The starting design was an antibody Fv modelled against a KTSC domain-containing protein from Solirubrobacter. All structures and binding effects described here were computed, and none were measured.

Target: MTTSTTSTRELAHRRNDGLDIRLLWDAETDRVRVALHDAKTGEGFEVEVGPGERALDVFHHPFAYAAFRDAARKRSREYAGAA

Starting design: VH: EVQLQESGPSLVKPSQTLSLTCSVTGDSITSDAWSWIRKFPGNKLEYMGYIFSGGGTLYHPSLKSRISITRDTSKNQYYLQLNSVTTEDTATYYCARLDLDYWGQGTSVTVSS VL: DIVLTQSPATLSVTPGDSVSLSCRASQSGDSVLHWYQQKSHESPRLLIKYTSTLHSGIPSRFSGSGSGTDFTLSINSVETEDFGMYFCQQESISSITFGGGTKLEIK

Structure prediction before any mutation:
């Protein structure tokens, strides 16, 4: 079974300047994520809404949360490299 | 309606820590993300960093070694600490919701001997 | 980091003129662009979100447009209350940056 649109529901959607931003809920796992697609570049990213985070906060700030995830990942790698 | 108000000293000596408070009313600081911005003499704006609804923080790379943004959810306040200030940190400091749709009035801070 | 270049630095107009303020991004990409007004002795005021979405309470004479790296704030029939500084601001994974501003002043 692959992830399909039938298990994923769109809770919110906004579009501007070729950016297509969706708030998605997987009803089976109860996980929420924000998916961004940039039609201008064909690129994009996804950010999962984590513990203690509010879904609408992530939906309104996908770039900030993506940057936060990248920064946290860098810190973890630097610590692991030092050990 | 969301309202933000900065408070703290207007004069700080070089090498000291600048500490500012943002008091938020009309919204819980745990339901959104909150930022600090400063405007230098000459009208240059710099986004310093922010604190997310979950308490995580992200800082401008040039400030990463000196900046700390924290909060006290029981007081509905968040804070800026900027260590080891120099005269180049002289600016008007603003707190704002991350969307920058609500701003505080701004507080002028001069770093001088 | 994405550098935002605003032009002109100063734009002198007569009330009633229609004007366009330019903001150019150093690269196209996964980012969003917003516009702010700041009058003397006031805090910045959000005008336009996401290139073209008018913020609540902002007069309809303000509009935003753009694509790729070129963005424009337009004011249809400038009023005396509109004079002041205008800033564009981008948000991307790598950074949040402001343009250098355009001063809109009376001719």
């Amino acid at each position: 079974m692959t992830t399909s649109t039938t298990s994923t529901r769109e809770l919110a959607h906004r579009r501007n300047d070729g950016l297509d931003i969706r708030l998605l809920w997987d009803a089976e796992t109860d996980r929420v994520r924000v998916a961004l697609h940039d039609a201008k570049t064909g690129e994009g990213f996804e950010v999962e809404v984590g513990p203690g985070e509010r879904a609408l906060d992530v939906f309104h700030h996908p770039f900030a949360y993506a940057a936060f995830r990248d920064a946290a990942r860098k810190r973890s790698r630097e610590y692991a490299g030092a050990a | 309606e969301v309202q933000l108000q900065e408070s703290g000293p207007s004069l700080v000596k070089p090498s000291q820590t600048l500490s500012l408070t943002c008091s938020v009313t009309g919204d819980s600081i745990t339901s959104d993300a909150w930022s600090w911005i400063r405007k230098f003499p000459g009208n240059k704006l710099e986004y310093m960093g922010y604190i997310f609804s979950g308490g995580g923080t992200l800082y401008h790379p040039s400030l990463k070694s000196r900046i700390s943004i924290t909060r006290d959810t029981s007081k509905n306040q968040y804070y800026l600490q900027l260590n080891s200030v120099t005269t180049e940190d002289t600016a008007t400091y603003y707190c704002a919701r991350l969307d920058l749709d609500y701003w505080g009035q701004g507080t002028s801070v001069t770093v001088s001997s | 980091d994405i550098v935002l270049t605003q032009s002109p630095a100063t734009l002198s107009v007569t009330p009633g003129d229609s004007v366009s303020l330019s903001c150019r991004a150093s690269q196209s990409g996964d980012s969003v662009l917003h516009w702010y007004q700041q009058k003397s002795h006031e805090s910045p005021r959000l005008l336009i979100k996401y290139t073209s979405t008018l913020h609540s309470g902002i007069p309809s004479r303000f509009s935003g447009s753009g694509s790729g790296t070129d963005f424009t704030l337009s004011i249809n029939s400038v009023e005396t209350e509109d004079f002041g500084m205008y800033f564009c601001q981008q948000e991307s994974i790598s950074s949040i940056t402001f343009g250098g501003g355009t001063k809109l002043e009376i001719k």

Residues are numbered sequentially along each chain, not by an antibody scheme. The heavy chain lay along a helical patch, with Tyr50, Phe52 and Leu58 covering target Ala64, Tyr65, Ala67 and Phe68. Heavy-chain Ser53 hydrogen-bonded to target Asp57, while heavy-chain Leu98 and Asp99 met target His61. Light-chain Val32 and Glu91 rested against target Phe63, and light-chain Tyr50 reached target Arg14 and Asn16 on a strand. Heavy-chain Asp32 and light-chain Asp30 each sat near acidic target residues.

## Round 1

Changing heavy-chain serine 53 to phenylalanine was expected to reduce affinity. The serine had hydrogen-bonded to target Asp57, and the variant could not be placed reliably. A bulky ring with no hydroxyl probably suited this polar spot poorly. The starting design remained the baseline.

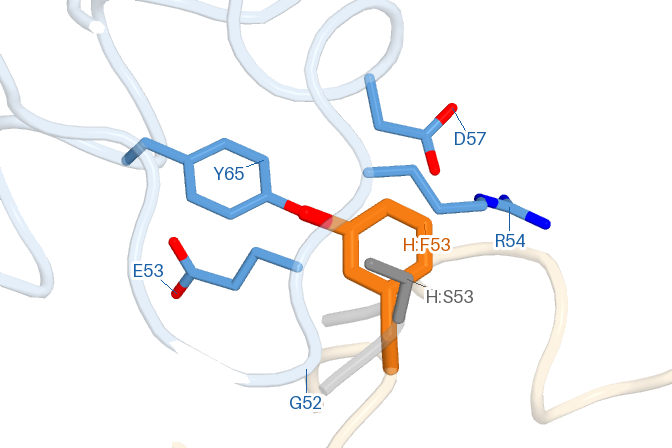
Heavy-chain serine 53 to phenylalanine near target Arg54, Asp57 and Tyr65, with the old side chain gray, the new one orange and target residues blue. Each close-up shows one of several predicted models, with close polar atoms joined by dashes; a bond that most other predictions lack is treated as absent in the text.

## Round 2

Light-chain glutamate 91 to aspartate gave a large predicted loss and was dropped. Glutamate had lain against target Phe63, whereas the variant's binding mode was uncertain. Since the charge was unchanged, the longer side chain's reach may have mattered.

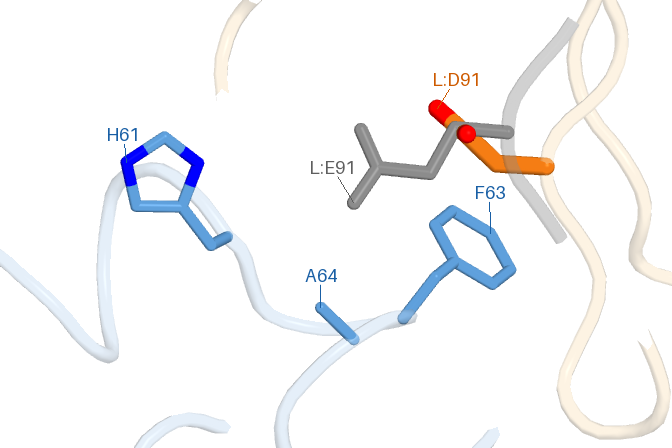
Light-chain glutamate 91 to aspartate beside target His61, Phe63 and Ala64.

## Round 3

Heavy-chain serine 31 to glycine, heavy-chain serine 53 to tyrosine and light-chain serine 92 to glycine together came out behind in the prediction. No dependable pose emerged, and the baseline stood. Heavy-chain Ser31 had only grazed target Arg54, and light-chain Ser92 target Phe63. Another ring replacing the serine bonded to target Asp57 was a plausible but unisolated cause.

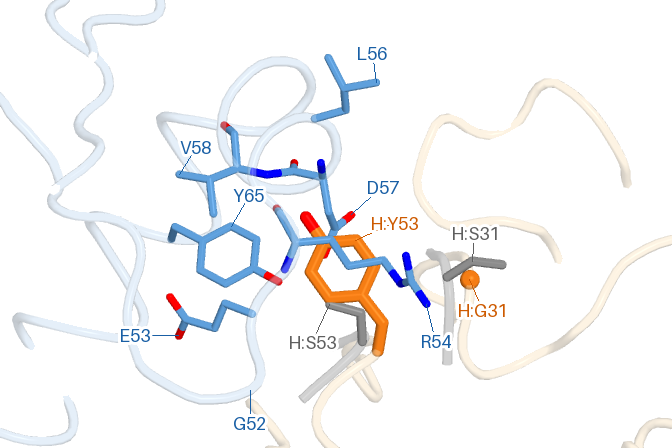
Heavy-chain serine 53 to tyrosine and serine 31 to glycine, overlaid on the earlier pose near target Arg54, Asp57 and Tyr65.

## Round 4

Alone, light-chain serine 92 to glycine left predicted affinity about the same and was not adopted. Both residues just brushed target Phe63. This suggested that the heavy-chain edits had driven the previous round's loss.

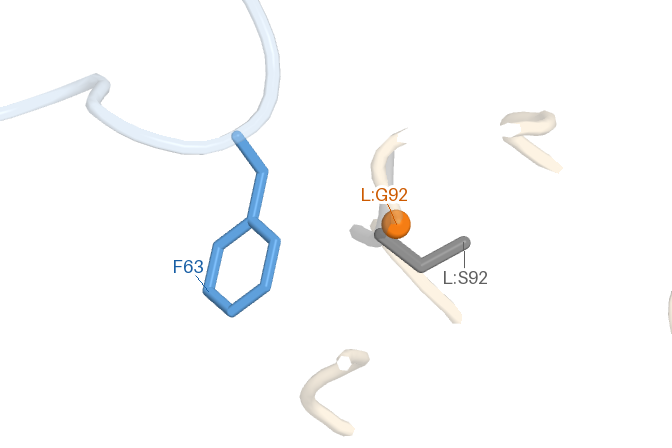
Light-chain serine 92 to glycine beside target Phe63.

## Round 5

Heavy-chain serine 31 to asparagine, light-chain serine 31 to threonine and light-chain tyrosine 50 to serine were jointly expected to hurt. The resulting pose was doubtful, and none was kept. Both original serines had been marginal contacts, but the tyrosine had hydrogen-bonded to target Arg14 and covered Asn16. Removing its ring may have cost the most.

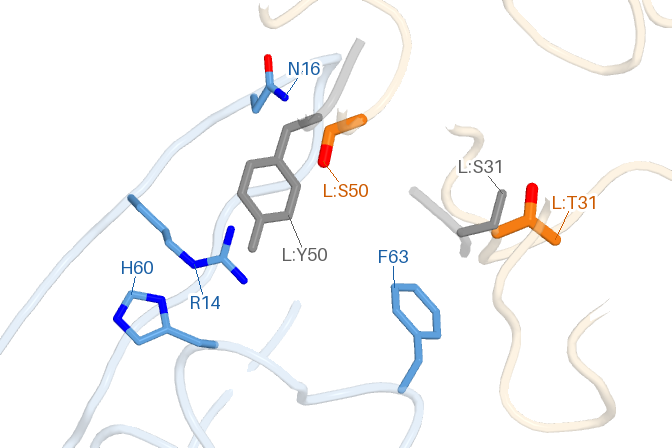
Light-chain tyrosine 50 to serine and serine 31 to threonine near target Arg14, Asn16 and Phe63.

## Round 6

Heavy-chain phenylalanine 52 to leucine was expected to enhance affinity greatly and entered the baseline. Leucine kept contact with target Tyr65 and Phe68 but gave up Ala64. Elsewhere, heavy-chain Asp32 no longer sat close to target Asp57, and light-chain Tyr50 gained contact with target Leu19. The smaller hydrophobe may have let the Fv settle better, though the contacts did not fully explain so large a gain.

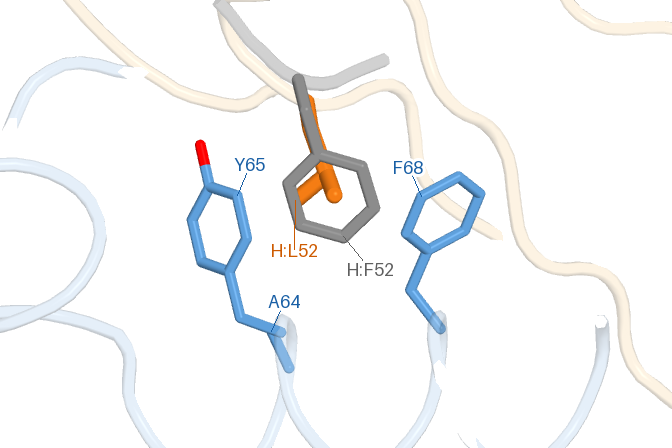
Heavy-chain phenylalanine 52 to leucine against target Ala64, Tyr65 and Phe68.

## Round 7

Heavy-chain glycine 56 to phenylalanine brought a predicted loss and was discarded. The new ring leaned on target Phe68, which glycine had scarcely reached. However, light-chain Asp30 lost a hydrogen bond to target Thr41, hinting that the added bulk shifted the Fv.

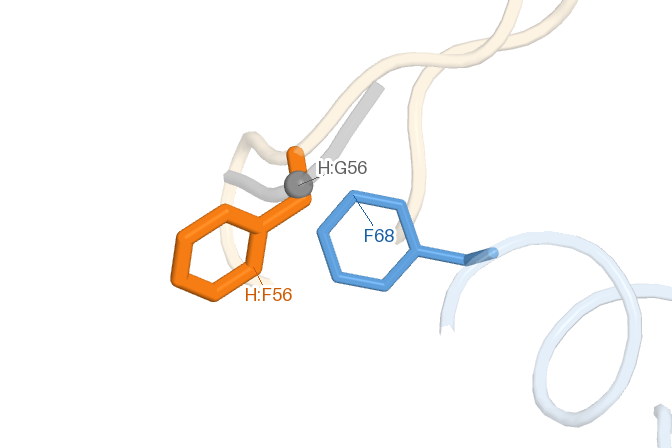
Heavy-chain glycine 56 to phenylalanine next to target Phe68.

## Round 8

Heavy-chain leucine 98 to tyrosine came out ahead in the prediction and joined the baseline. Leucine had met target His61, and tyrosine extended that contact to Ala64, plausibly filling spare room with its broad ring. Light-chain Asp30 also moved away from the like charge of target Asp38, toward Gly44 and Phe45.

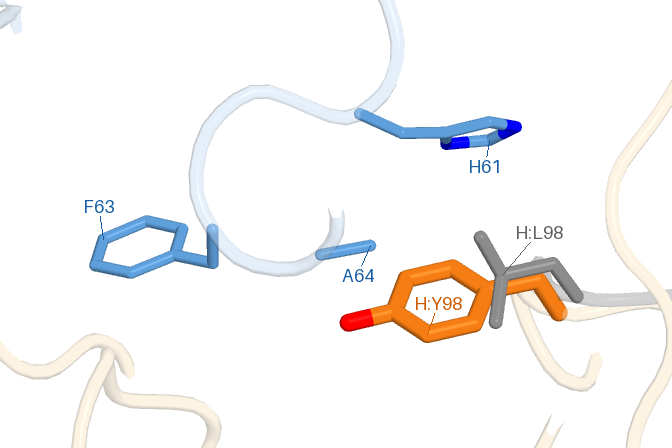
Heavy-chain leucine 98 to tyrosine near target His61, Phe63 and Ala64.

## Round 9

Heavy-chain leucine 52 to tyrosine, heavy-chain serine 53 to threonine and light-chain serine 28 to glutamate were expected to reduce affinity sharply. The complex could not be modelled with confidence, so the baseline held. The set put a ring back against target Tyr65 and Phe68 and added a branch where serine had bonded to Asp57 and Tyr65. Crowding was possible, but no edit was isolated.

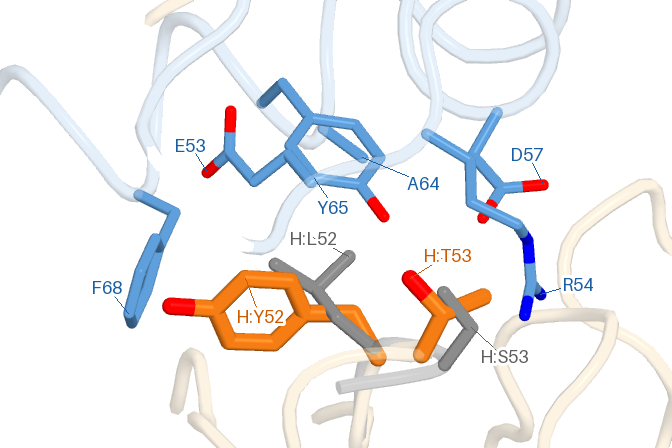
Heavy-chain leucine 52 to tyrosine and serine 53 to threonine, superimposed on the earlier pose near target Asp57, Tyr65 and Phe68.

## Round 10

Heavy-chain leucine 52 to phenylalanine, light-chain aspartate 30 to isoleucine and light-chain threonine 51 to alanine fell behind in the prediction and were set aside. Isoleucine removed a like charge near target Glu43 and reached Phe63, but gave up hydrogen bonds to Glu43 and Gly44. Alanine retained little contact with target Asp17. Phenylalanine regained target Ala64, while heavy-chain Ser53 lost its bond to target Tyr65. Undoing round 6 was a likely contributor.

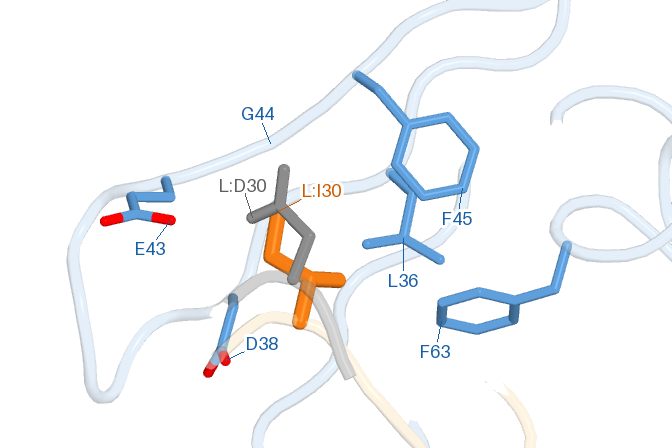
Light-chain aspartate 30 to isoleucine among target Asp38, Glu43, Gly44, Phe45 and Phe63.

## Round 11

Heavy-chain leucine 52 to lysine, heavy-chain serine 53 to asparagine and light-chain serine 52 to glutamate produced a large predicted loss. With no trustworthy pose, explanations were tentative. Lysine brought charge to the site between target Tyr65 and Phe68, and asparagine enlarged a small hydrogen-bonding residue. Glutamate put an acid where serine had bonded to target Asp17. None was retained.

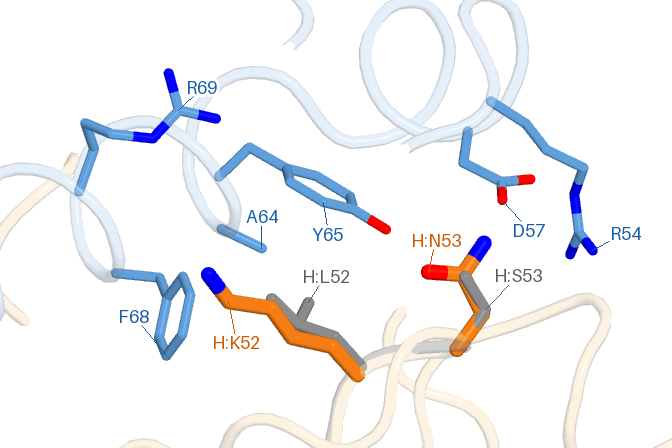
Heavy-chain leucine 52 to lysine and serine 53 to asparagine, laid over the earlier pose near target Asp57, Tyr65 and Phe68.

## Round 12

Light-chain tyrosine 50 to arginine was expected to hurt badly, and tyrosine stayed. Arginine still touched target Asn16 but lost Leu19. It also replaced a hydrogen bond to target Arg14 with a neighbouring positive charge, so repulsion probably compounded the loss of the ring.

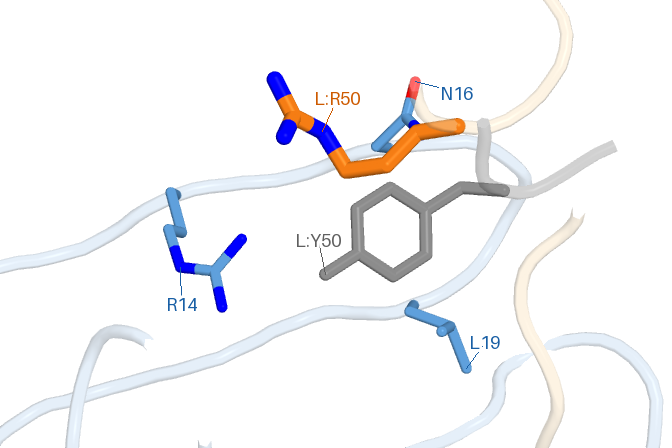
Light-chain tyrosine 50 to arginine facing target Arg14, Asn16 and Leu19.

## Round 13

Heavy-chain alanine 33 to proline, heavy-chain leucine 58 to valine and light-chain aspartate 30 to isoleucine together gave a predicted gain and formed the new baseline. Proline sat against target His61, which alanine had only skimmed. Valine met target Phe68, where leucine had met Ala67.

Isoleucine made little contact, but the like charge near target Glu43 was gone, and light-chain Ser31 now hydrogen-bonded to target Asp38 and Lys40. The gain came even though heavy-chain Asp32 returned toward target Asp57 and light-chain Tyr50 lost its bond to target Arg14. No single edit could be credited.

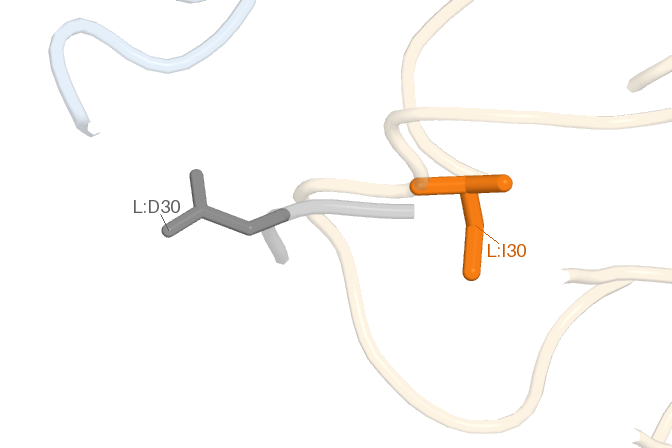
Light-chain aspartate 30 to isoleucine, with the old binder laid onto the new pose and no target residue close enough to draw.

## Round 14

Heavy-chain glycine 56 to phenylalanine, heavy-chain valine 58 to threonine and light-chain isoleucine 93 to threonine came out far behind in the prediction. The variant found no convincing placement and was dropped. Besides repeating round 7's edit, it introduced hydroxyls where valine had touched target Phe68 and isoleucine had touched Phe45 and Ala66. These nonpolar surfaces probably offered little in return.

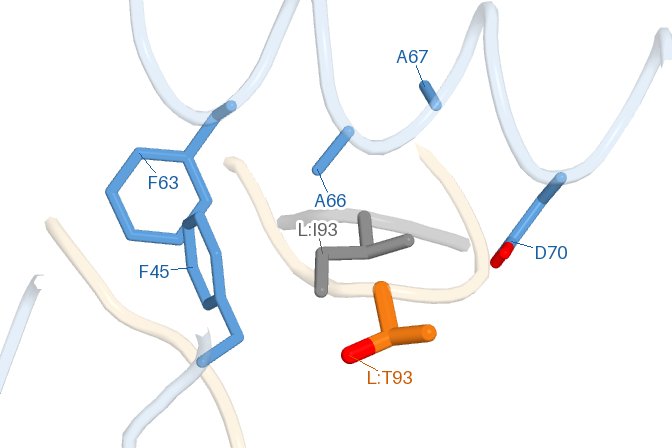
Light-chain isoleucine 93 to threonine, overlaid on the earlier pose near target Phe45, Phe63 and Ala66.

## Round 15

Heavy-chain valine 58 to isoleucine, light-chain threonine 51 to histidine and light-chain serine 92 to aspartate were expected to reduce affinity and were not kept. Isoleucine added contact with target Ala67, histidine preserved the hydrogen bond to target Asp17, and aspartate stayed peripheral to target Phe63. Meanwhile, light-chain Ser31 lost its bonds to target Asp38 and Lys40, and light-chain Tyr50 left target Leu19. Those losses may have outweighed the added contact.

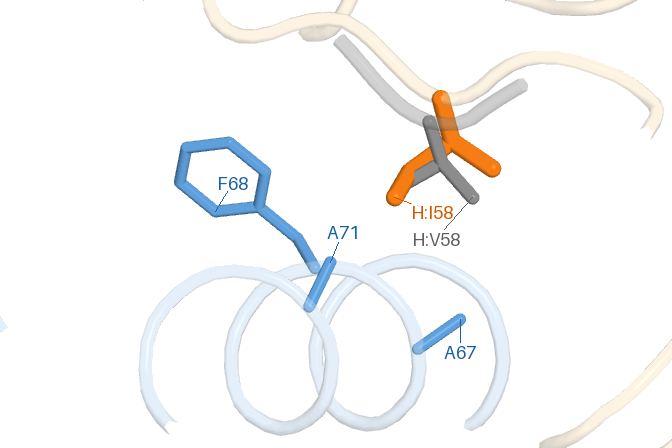
Heavy-chain valine 58 to isoleucine beside target Ala67, Phe68 and Ala71.

## The final design

The round 13 baseline was the best overall, with a confidently modelled interface and a large predicted gain over the start. It carried heavy-chain Pro33, Leu52, Val58 and Tyr98, plus light-chain Ile30.

Final design: VH: EVQLQESGPSLVKPSQTLSLTCSVTGDSITSDPWSWIRKFPGNKLEYMGYILSGGGTVYHPSLKSRISITRDTSKNQYYLQLNSVTTEDTATYYCARYDLDYWGQGTSVTVSS VL: DIVLTQSPATLSVTPGDSVSLSCRASQSGISVLHWYQQKSHESPRLLIKYTSTLHSGIPSRFSGSGSGTDFTLSINSVETEDFGMYFCQQESISSITFGGGTKLEIK

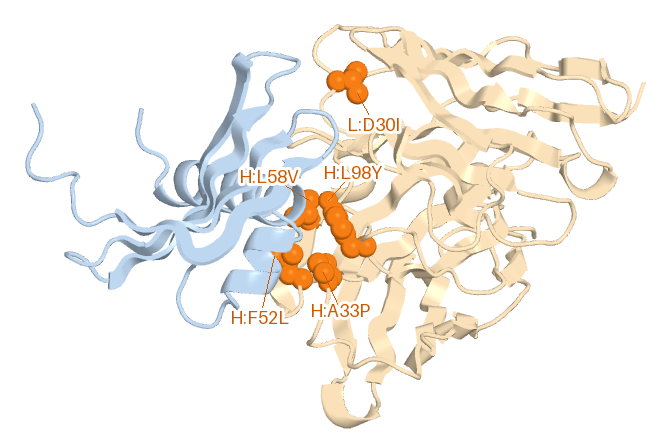
The whole final complex, with the target pale blue, the binder pale orange and side chains that differ from the start as orange spheres.

## What the target wants

The predictions favored moderately sized hydrophobes against target Tyr65 and Phe68, most clearly leucine at heavy-chain 52. Target His61 and Ala64 suited a broad ring, tyrosine at heavy-chain 98. Heavy-chain Pro33 and Val58 and light-chain Ile30 were supported only as a group.

The predictions also favored keeping a small hydroxyl at heavy-chain 53 for target Asp57 and Tyr65. In the light chain, they favored Tyr50 over target Asn16 and Leu19, the full length of Glu91 against target Phe63 and, less certainly, nonpolar Ile93 at target Phe45 and Ala66.

They argued against aromatic bulk at heavy-chain 52, 53 and 56, and against a positive charge facing target Arg14. Added contact at one spot did not ensure a predicted gain when hydrogen bonds elsewhere were lost.